Mutating an antibody Fv against a DUF4258 domain-containing protein

The target is a bacterial DUF4258 domain-containing protein: MARRDFEYLSELYDIETIAQGTGVRARHILNRQFGKKYKWFKKKGKALIQYSDGRIVEAEIHWFEARGIGRVDEKSIKELN

The starting Fv, with VH and VL each numbered sequentially: VH: EVQLVQSGAEVKKPGESLKISCKGSGYTFTDHHMGWVRQMPGKGLEWMGIIYPGDSDTRYSPSFQGQVTISADKSITTAYLQWSSLKASDTAMYYCARESFITRTRLGYWGQGTLVTVSS VL: DIVMTQTPLSSPVTLGQPASISCRSSQSLVSIDGDNRLSWLQQRPGQPPRLLIYKGSKRVSGVPDRFSGSGAGTDFTLKISRVEAEDVGVYYCMQDYGIAITFGGGTKVEIK

Modelled complex:
Amino acid sequence: MARRDFEYLSELYDIETIAQGTGVRARHILNRQFGKKYKWFKKKGKALIQYSDGRIVEAEIHWFEARGIGRVDEKSIKELN
Amino acid sequence: EVQLVQSGAEVKKPGESLKISCKGSGYTFTDHHMGWVRQMPGKGLEWMGIIYPGDSDTRYSPSFQGQVTISADKSITTAYLQWSSLKASDTAMYYCARESFITRTRLGYWGQGTLVTVSS
Amino acid sequence: DIVMTQTPLSSPVTLGQPASISCRSSQSLVSIDGDNRLSWLQQRPGQPPRLLIYKGSKRVSGVPDRFSGSGAGTDFTLKISRVEAEDVGVYYCMQDYGIAITFGGGTKVEIK
Repeated sequence: MARRDFEYLSELYDIETIAQGTGVRARHILNRQFGKKYKWFKKKGKALIQYSDGRIVEAEIHWFEARGIGRVDEKSIKELN
Repeated sequence: EVQLVQSGAEVKKPGESLKISCKGSGYTFTDHHMGWVRQMPGKGLEWMGIIYPGDSDTRYSPSFQGQVTISADKSITTAYLQWSSLKASDTAMYYCARESFITRTRLGYWGQGTLVTVSS
Repeated sequence: DIVMTQTPLSSPVTLGQPASISCRSSQSLVSIDGDNRLSWLQQRPGQPPRLLIYKGSKRVSGVPDRFSGSGAGTDFTLKISRVEAEDVGVYYCMQDYGIAITFGGGTKVEIK
């Protein structure tokens, strides 16, 4: 279940790259936002988060990032507890 | 706890070189962008550039391209801002700032600042 | 580069009264995830900037609720509902939507 409406209660840990470059399907939309081509990464990591309904969970978060731009489109993908 | 500790104040003469530092702790240094910001006396904030220490990818504001060097040493979790030849107009407060996942900003955690004074 | 226009330049305020600061960007700051890439910084005298508000309206943990951010797209407002002595300082809006990060010119809040 992917959820976007949450706040972090901790920093991210166990960060891994799961796709990069042409393996990032969203790269065309992301490049359009910034007006030129970048090398995009899709990454995952873990954090303690709080959803808008108040539930606090440890979750696996996925996001996209590019050098110089930082992180975009963070989603909670999987609750770990 | 994320901490950014910058090197101490510097008093220099025009033409001298300088390298100031920003030591990061409490996080994985190679996983987060680190930026540099200038504040001239009595003036606002100016973004100078940003580095990703994991692969040393470095991006500069057009105003600062060729004027300074941004670098990092991941073995001691330290970012640097460097001038080869200082000018009086380089007199300013310099901040490092790290991207924050919690606040979803590229300049979310700020160092204490390093005052650089360049005068004859 | 995205130009950030901040008004007023100075906001002298009677203690306990509200203050309102406007920030306008030369283009929309709405990212593909729907978030406004607009933050508000506070710089107290002699101190480094600190982040108060992110995503246009979210308070950083520990920021008093008398600070509120509103707006979207190109027009944003920071409000202080009841100004206290500790609120004296310069406030900056900041965008990190584009490659280059840019700031508003700053608004000095002071007690009159």

All structures and binding effects described here are computed predictions, and none has been measured.

Q: The first trial is VH H32K, in CDR-H1, where the histidine only grazes target E11 and R71. Is the variant predicted to hold onto the target as well as the starting design?

A: Yes, about as well. The lysine brushes E11 alone and forms no steady salt bridge, which may be why its positive charge adds little. The starting design remains the baseline.

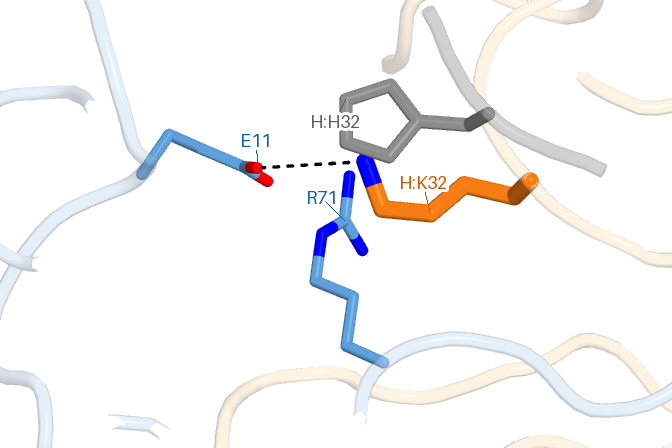
VH H32K beside target E11 and R71, with the old side chain in gray, the new one in orange and target residues in blue. Only one of the repeated predictions is pictured each time, with dashes for its possible hydrogen bonds; some don't hold up in repeat predictions, and the text doesn't count them.

Q: VH R104, in CDR-H3, forms salt bridges with target E7 and E74, lies against Y8 and E74, and hydrogen-bonds to the F6 backbone. Is VH R104N likely to strengthen binding?

A: Yes, likely. The asparagine gives up all of those contacts, instead resting against target R71 and hydrogen-bonding to its backbone. Elsewhere, VL K58 gains packing with target E7, and VL I99 with target G68. VH D55 stops packing against target R67, and two hydrogen bonds go: VH R106 to the target I69 backbone, and the VL I32 backbone to target Q33. A compact, neutral amide may suit the space beside R71 better than a long cation, whose salt bridges can be costly in lost water and flexibility. VH R104N joins the baseline.

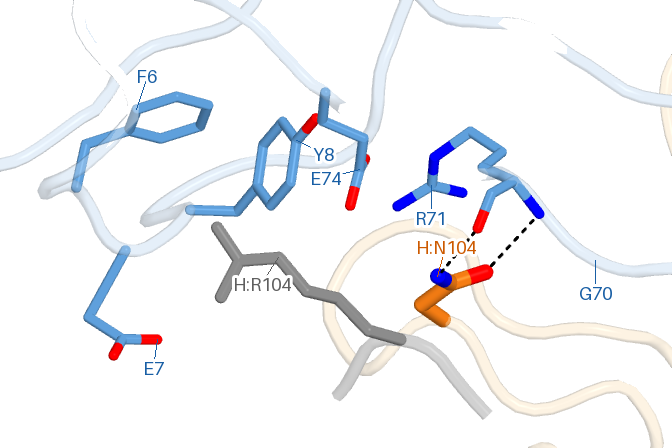
VH R104N with target F6, E7, Y8, R71 and E74.

Q: VL R37, in CDR-L1, donates a hydrogen bond to the backbone of target R71. Does the VL R37M variant lose or gain predicted affinity relative to the baseline?

A: It loses predicted affinity. Methionine makes no lasting contact with the target, VL I99 comes away from target G68, and VL D33 ends up near the like-charged target D73. Losing either the hydrogen bond or a positive charge near these acids could be responsible. The arginine stays.

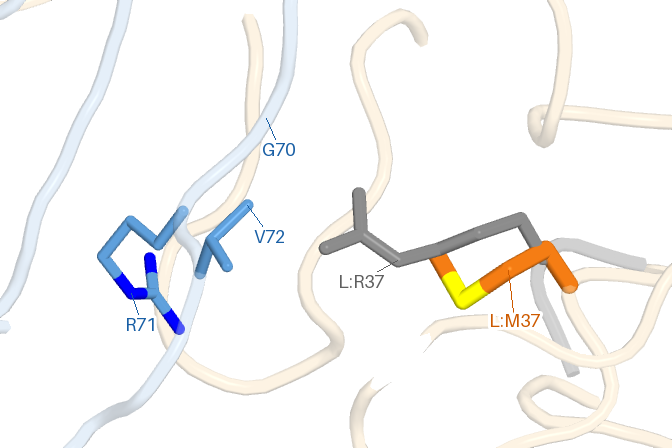
VL R37M with target G70, R71 and V72.

Q: VH N104 rests against target R71 and hydrogen-bonds to its backbone. Does VH N104S improve or worsen modelled binding?

A: It worsens it in the model. Serine makes only glancing contact with target R71 and D73. Packing is also lost between VH D31 and target I15, VH I102 and target S10, and VL K58 and target E7. VH R106 regains its bond to the target I69 backbone and VL Y97 packs against target Q33, but these do not compensate. Serine is probably too short to do the amide's job, and the baseline keeps asparagine.

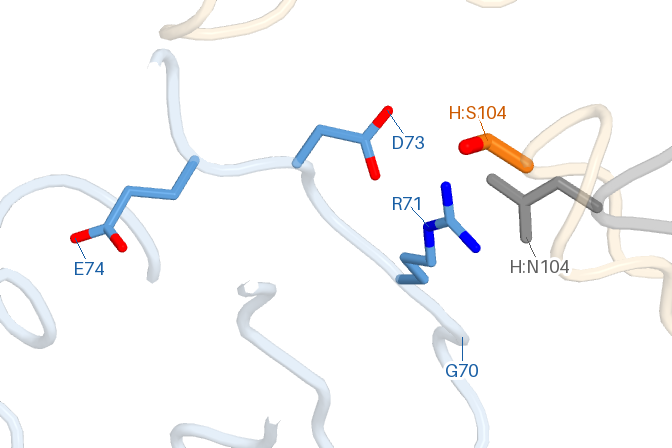
VH N104S with target R71, D73 and E74.

Q: In the baseline, VL S31 of CDR-L1 just skims target F34 and V72. Is VL S31L a predicted upgrade for binding?

A: Yes, it is a predicted upgrade. Leucine packs against target Q33 and F34, and the backbones of its neighbours, VL V30 and I32, both gain hydrogen bonds to Q33. The larger nonpolar side chain plausibly fills space against this target helix and settles the loop where its backbone can bond. VL S31L is carried forward, making the baseline VH R104N + VL S31L.

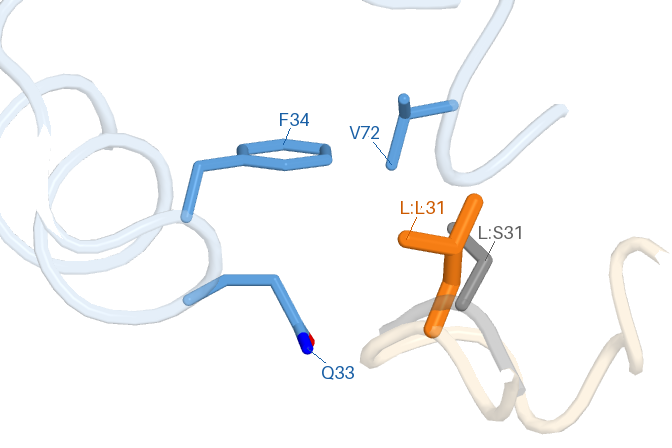
VL S31L with target Q33, F34 and V72.

Q: VL Y97, in CDR-L3, lies against target Q33 and F34 and hydrogen-bonds to both the side chain and backbone of Q33. Is the VL Y97H variant expected to be a stronger binder?

A: No, it is expected to bind about as well. Histidine retains only the packing with F34, while VL I32 trades target V72 for I29. The tyrosine's hydrogen bonds seem to bring little net benefit, perhaps because water can satisfy the same groups. The baseline is unchanged.

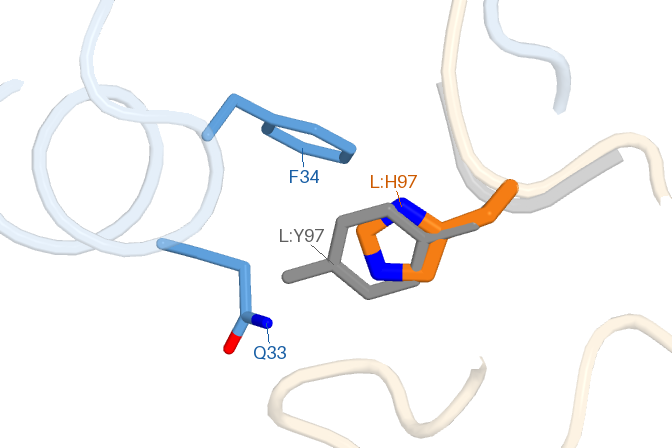
VL Y97H with target Q33 and F34.

Q: VH Y109, at the end of CDR-H3, hydrogen-bonds to target E11. In the model, does the VH Y109P variant hold on as well as the baseline?

A: Yes, its modelled hold is about the same. Proline has no stable target contact, but VH N104 gains a hydrogen bond to target E74, and VL L31 reaches target V72. Either these offset the loss or the bond to E11 is worth little. The mutation is not kept.

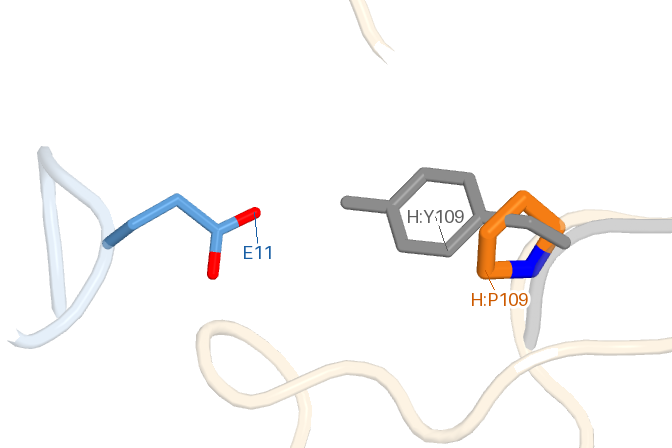
VH Y109P with target E11.

Q: VL I99, in CDR-L3, nestles against target Y38, G68 and I69. Is VL I99L likely to strengthen binding?

A: No, it is probably neutral. Leucine, the same size but branched differently, keeps only the contact with G68. This suggests that the exact fit against Y38 and I69 is not critical. Isoleucine stays.

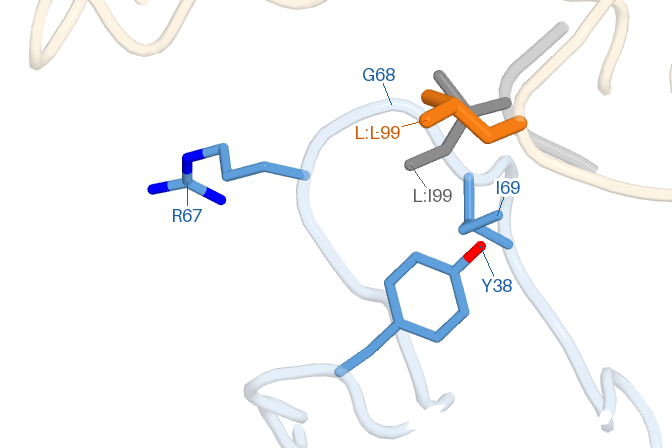
VL I99L with target Y38, G68 and I69.

Q: VL Y54, a framework residue, hydrogen-bonds to target E7. Does the VL Y54E variant lose or gain computed affinity?

A: It loses a great deal of computed affinity. Glutamate finds no steady partner on the target. VH F101 loses its packing with target R71, and VL I32 with target Q33 and V72, although VH H33 picks up target R67. The likely cause is repulsion between the new carboxylate and E7, which may disturb the fit of both chains. The baseline retains tyrosine.

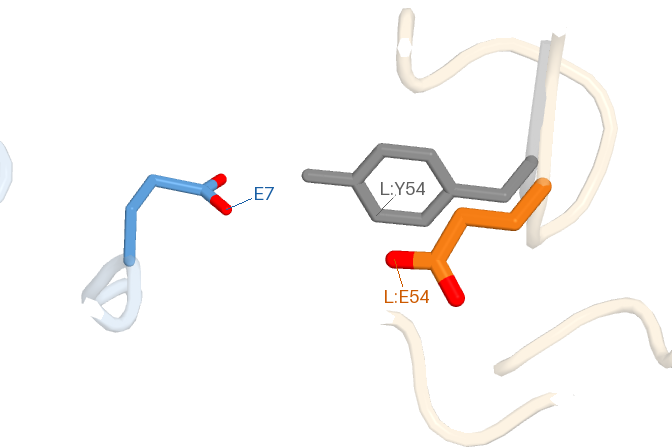
VL Y54E with target E7.

Q: VL Y97I replaces the tyrosine that lies against target Q33 and F34 and hydrogen-bonds to Q33. Does it improve or worsen predicted binding?

A: Neither; the prediction looks neutral. Isoleucine only brushes target F34 and I69, so even an aromatic ring appears dispensable here. The baseline stays as it is.

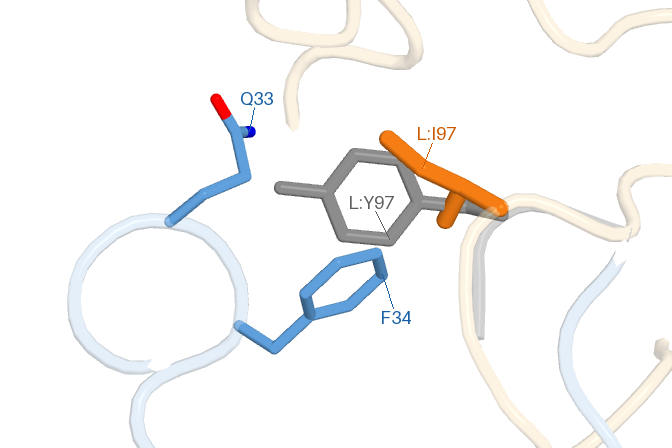
VL Y97I with target Q33 and F34.

Q: VH R106, in CDR-H3, leans on target I69. Is VH R106N an upgrade over the baseline for modelled binding?

A: No, it is modelled as a downgrade. Asparagine hydrogen-bonds to the target G68 backbone but loses the packing with I69, while VH H33 gains contact with target R67. The new bond apparently cannot replace the arginine's length, its positive charge, or both. The mutation is dropped.

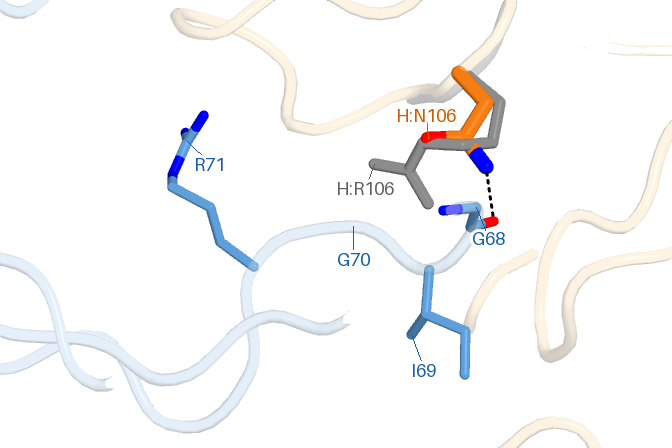
VH R106N with target G68, I69, G70 and R71.

Q: In the current baseline, VL R37 hydrogen-bonds to the backbone of target I69. Is the VL R37K variant predicted to be a stronger binder?

A: No, it is predicted to bind about as well. Like methionine, lysine makes no persistent target contact, yet only lysine is tolerated. This points to positive charge as the useful feature, possibly because it eases repulsion between VL D33 and target D73. Arginine remains in the baseline.

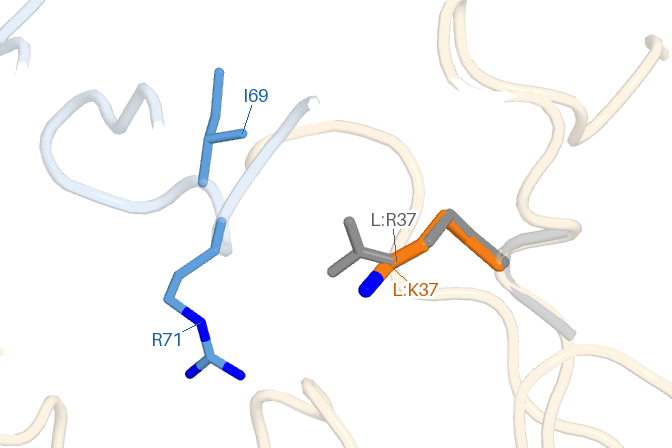
VL R37K with target I69 and R71.

Q: VH I102, in CDR-H3, sits against target Y8, S10 and E11. Is the VH I102R variant expected to hold on as well as the baseline?

A: Yes, it is expected to hold about as well. Arginine packs with target Y8 and L9 and hydrogen-bonds to the Y8 backbone. Its aliphatic stem may stand in for isoleucine, giving a roughly even exchange of contacts. The mutation is not carried forward.

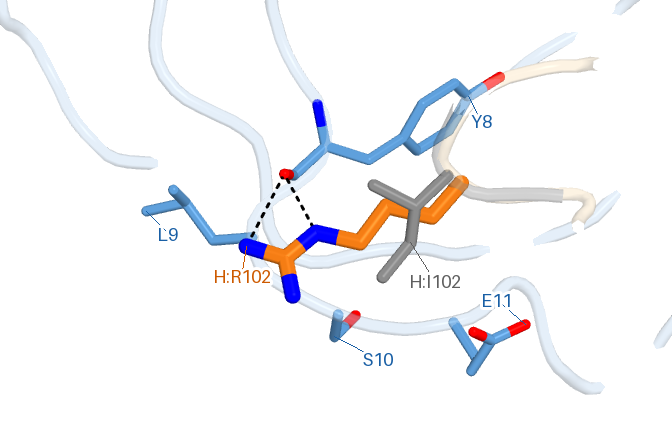
VH I102R with target Y8, L9, S10 and E11.

Q: VH Y52, in CDR-H2, packs against target R67. Is VH Y52R likely to strengthen binding?

A: No, it probably weakens it. The new arginine does not settle on the target. VH H33 loses both its packing and its hydrogen bond with target G68, and VH F101 loses its packing with target R71. An aromatic ring is a good partner for R67, whereas a cation is probably repelled by it and by nearby target K43. Tyrosine stays.

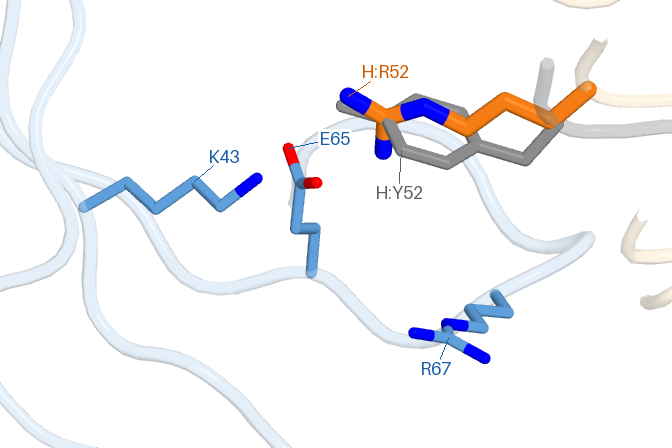
VH Y52R with target K43, E65 and R67.

Q: VH R106K changes the arginine that leans on target I69. Does this variant lose or gain predicted affinity?

A: Neither gain nor loss is predicted. Lysine shifts to target G68, packing against it and hydrogen-bonding to its backbone. Asparagine also bonds to that backbone but fares worse, so a long, positive side chain seems to be what counts. The baseline is unchanged.

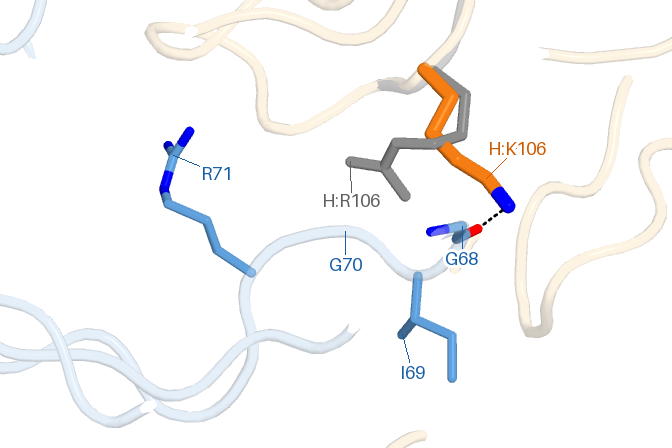
VH R106K with target G68, I69, G70 and R71.

Q: VL Y97F removes the hydroxyl from the tyrosine that hydrogen-bonds to target Q33 and packs with Q33 and F34. Does it improve or worsen computed binding?

A: Neither; computed binding is about the same. Phenylalanine keeps the packing with both residues and loses the hydrogen bonds. As with histidine and isoleucine, the implication is that those bonds contribute little. The baseline keeps tyrosine.

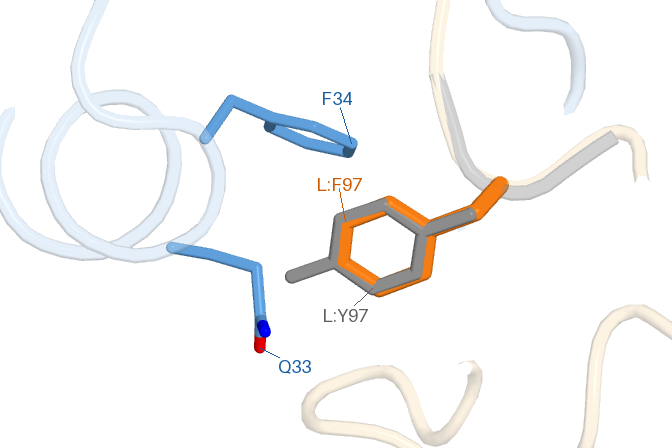
VL Y97F with target Q33 and F34.

Q: VH F101, in CDR-H3, packs against target L12, I15 and R71, and its backbone hydrogen-bonds to R71. Is VH F101H a predicted upgrade for binding?

A: Yes, it is a large predicted upgrade. Histidine packs with target E11 and L12, no longer with I15 and R71, and adds a hydrogen bond to the L12 backbone. Its own backbone still bonds to R71, and VH N104 gains a hydrogen bond to target E74. That last bond also appears with the neutral VH Y109P, so it is unlikely to explain the gain alone. More plausibly, this partly polar site suits a smaller ring that can both pack and bond to the target's main chain. VH F101H is kept.

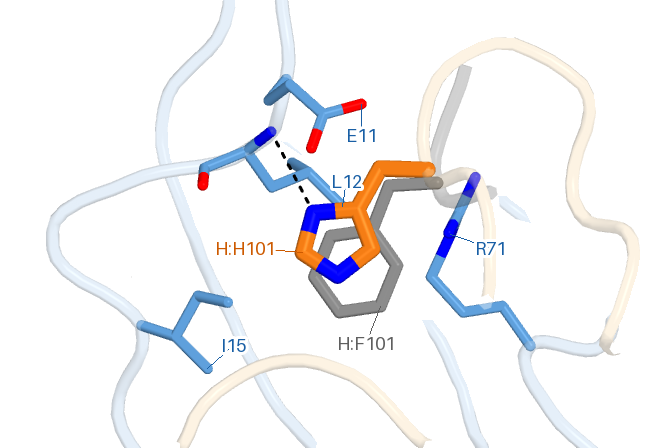
VH F101H with target E11, L12, I15 and R71.

The best design overall is VH R104N + VH F101H + VL S31L, with a confidently modelled interface and far better predicted binding than the start. Its sequence is: VH: EVQLVQSGAEVKKPGESLKISCKGSGYTFTDHHMGWVRQMPGKGLEWMGIIYPGDSDTRYSPSFQGQVTISADKSITTAYLQWSSLKASDTAMYYCARESHITNTRLGYWGQGTLVTVSS VL: DIVMTQTPLSSPVTLGQPASISCRSSQSLVLIDGDNRLSWLQQRPGQPPRLLIYKGSKRVSGVPDRFSGSGAGTDFTLKISRVEAEDVGVYYCMQDYGIAITFGGGTKVEIK

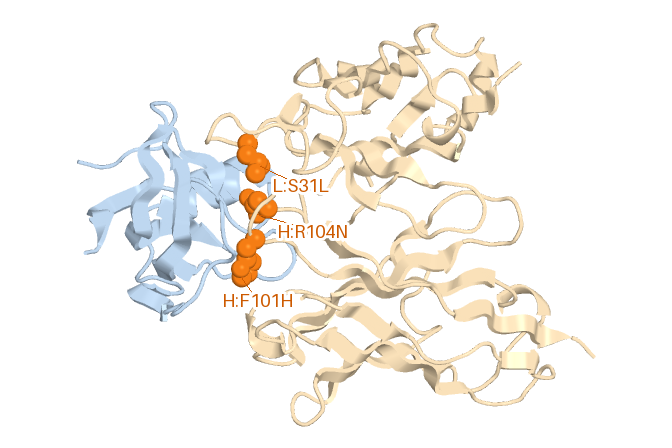
The whole final complex, with the target in pale blue, the binder in pale orange and the side chains that differ from the start as orange spheres.

Against this target, the predictions favor compact polar side chains in CDR-H3 that both pack and reach the target's backbone: histidine at VH 101 for target L12, and asparagine at VH 104 for target R71. They favor leucine over serine at VL 31, against the helix bearing target Q33 and F34. They also support keeping a long cation, arginine or lysine, at VL 37 and VH 106, and tyrosines at VH 52 and VL 54, beside target R67 and E7 respectively. VH 32, 102 and 109 and VL 97 and 99 tolerate the replacements tried, with no predicted gain.

The predictions argue against placing like charges together, above all an acid at VL 54 near target E7, but also a base at VH 52 near target R67. They likewise discourage removing the charge at VL 37 or VH 106, or shortening VH 104 to serine.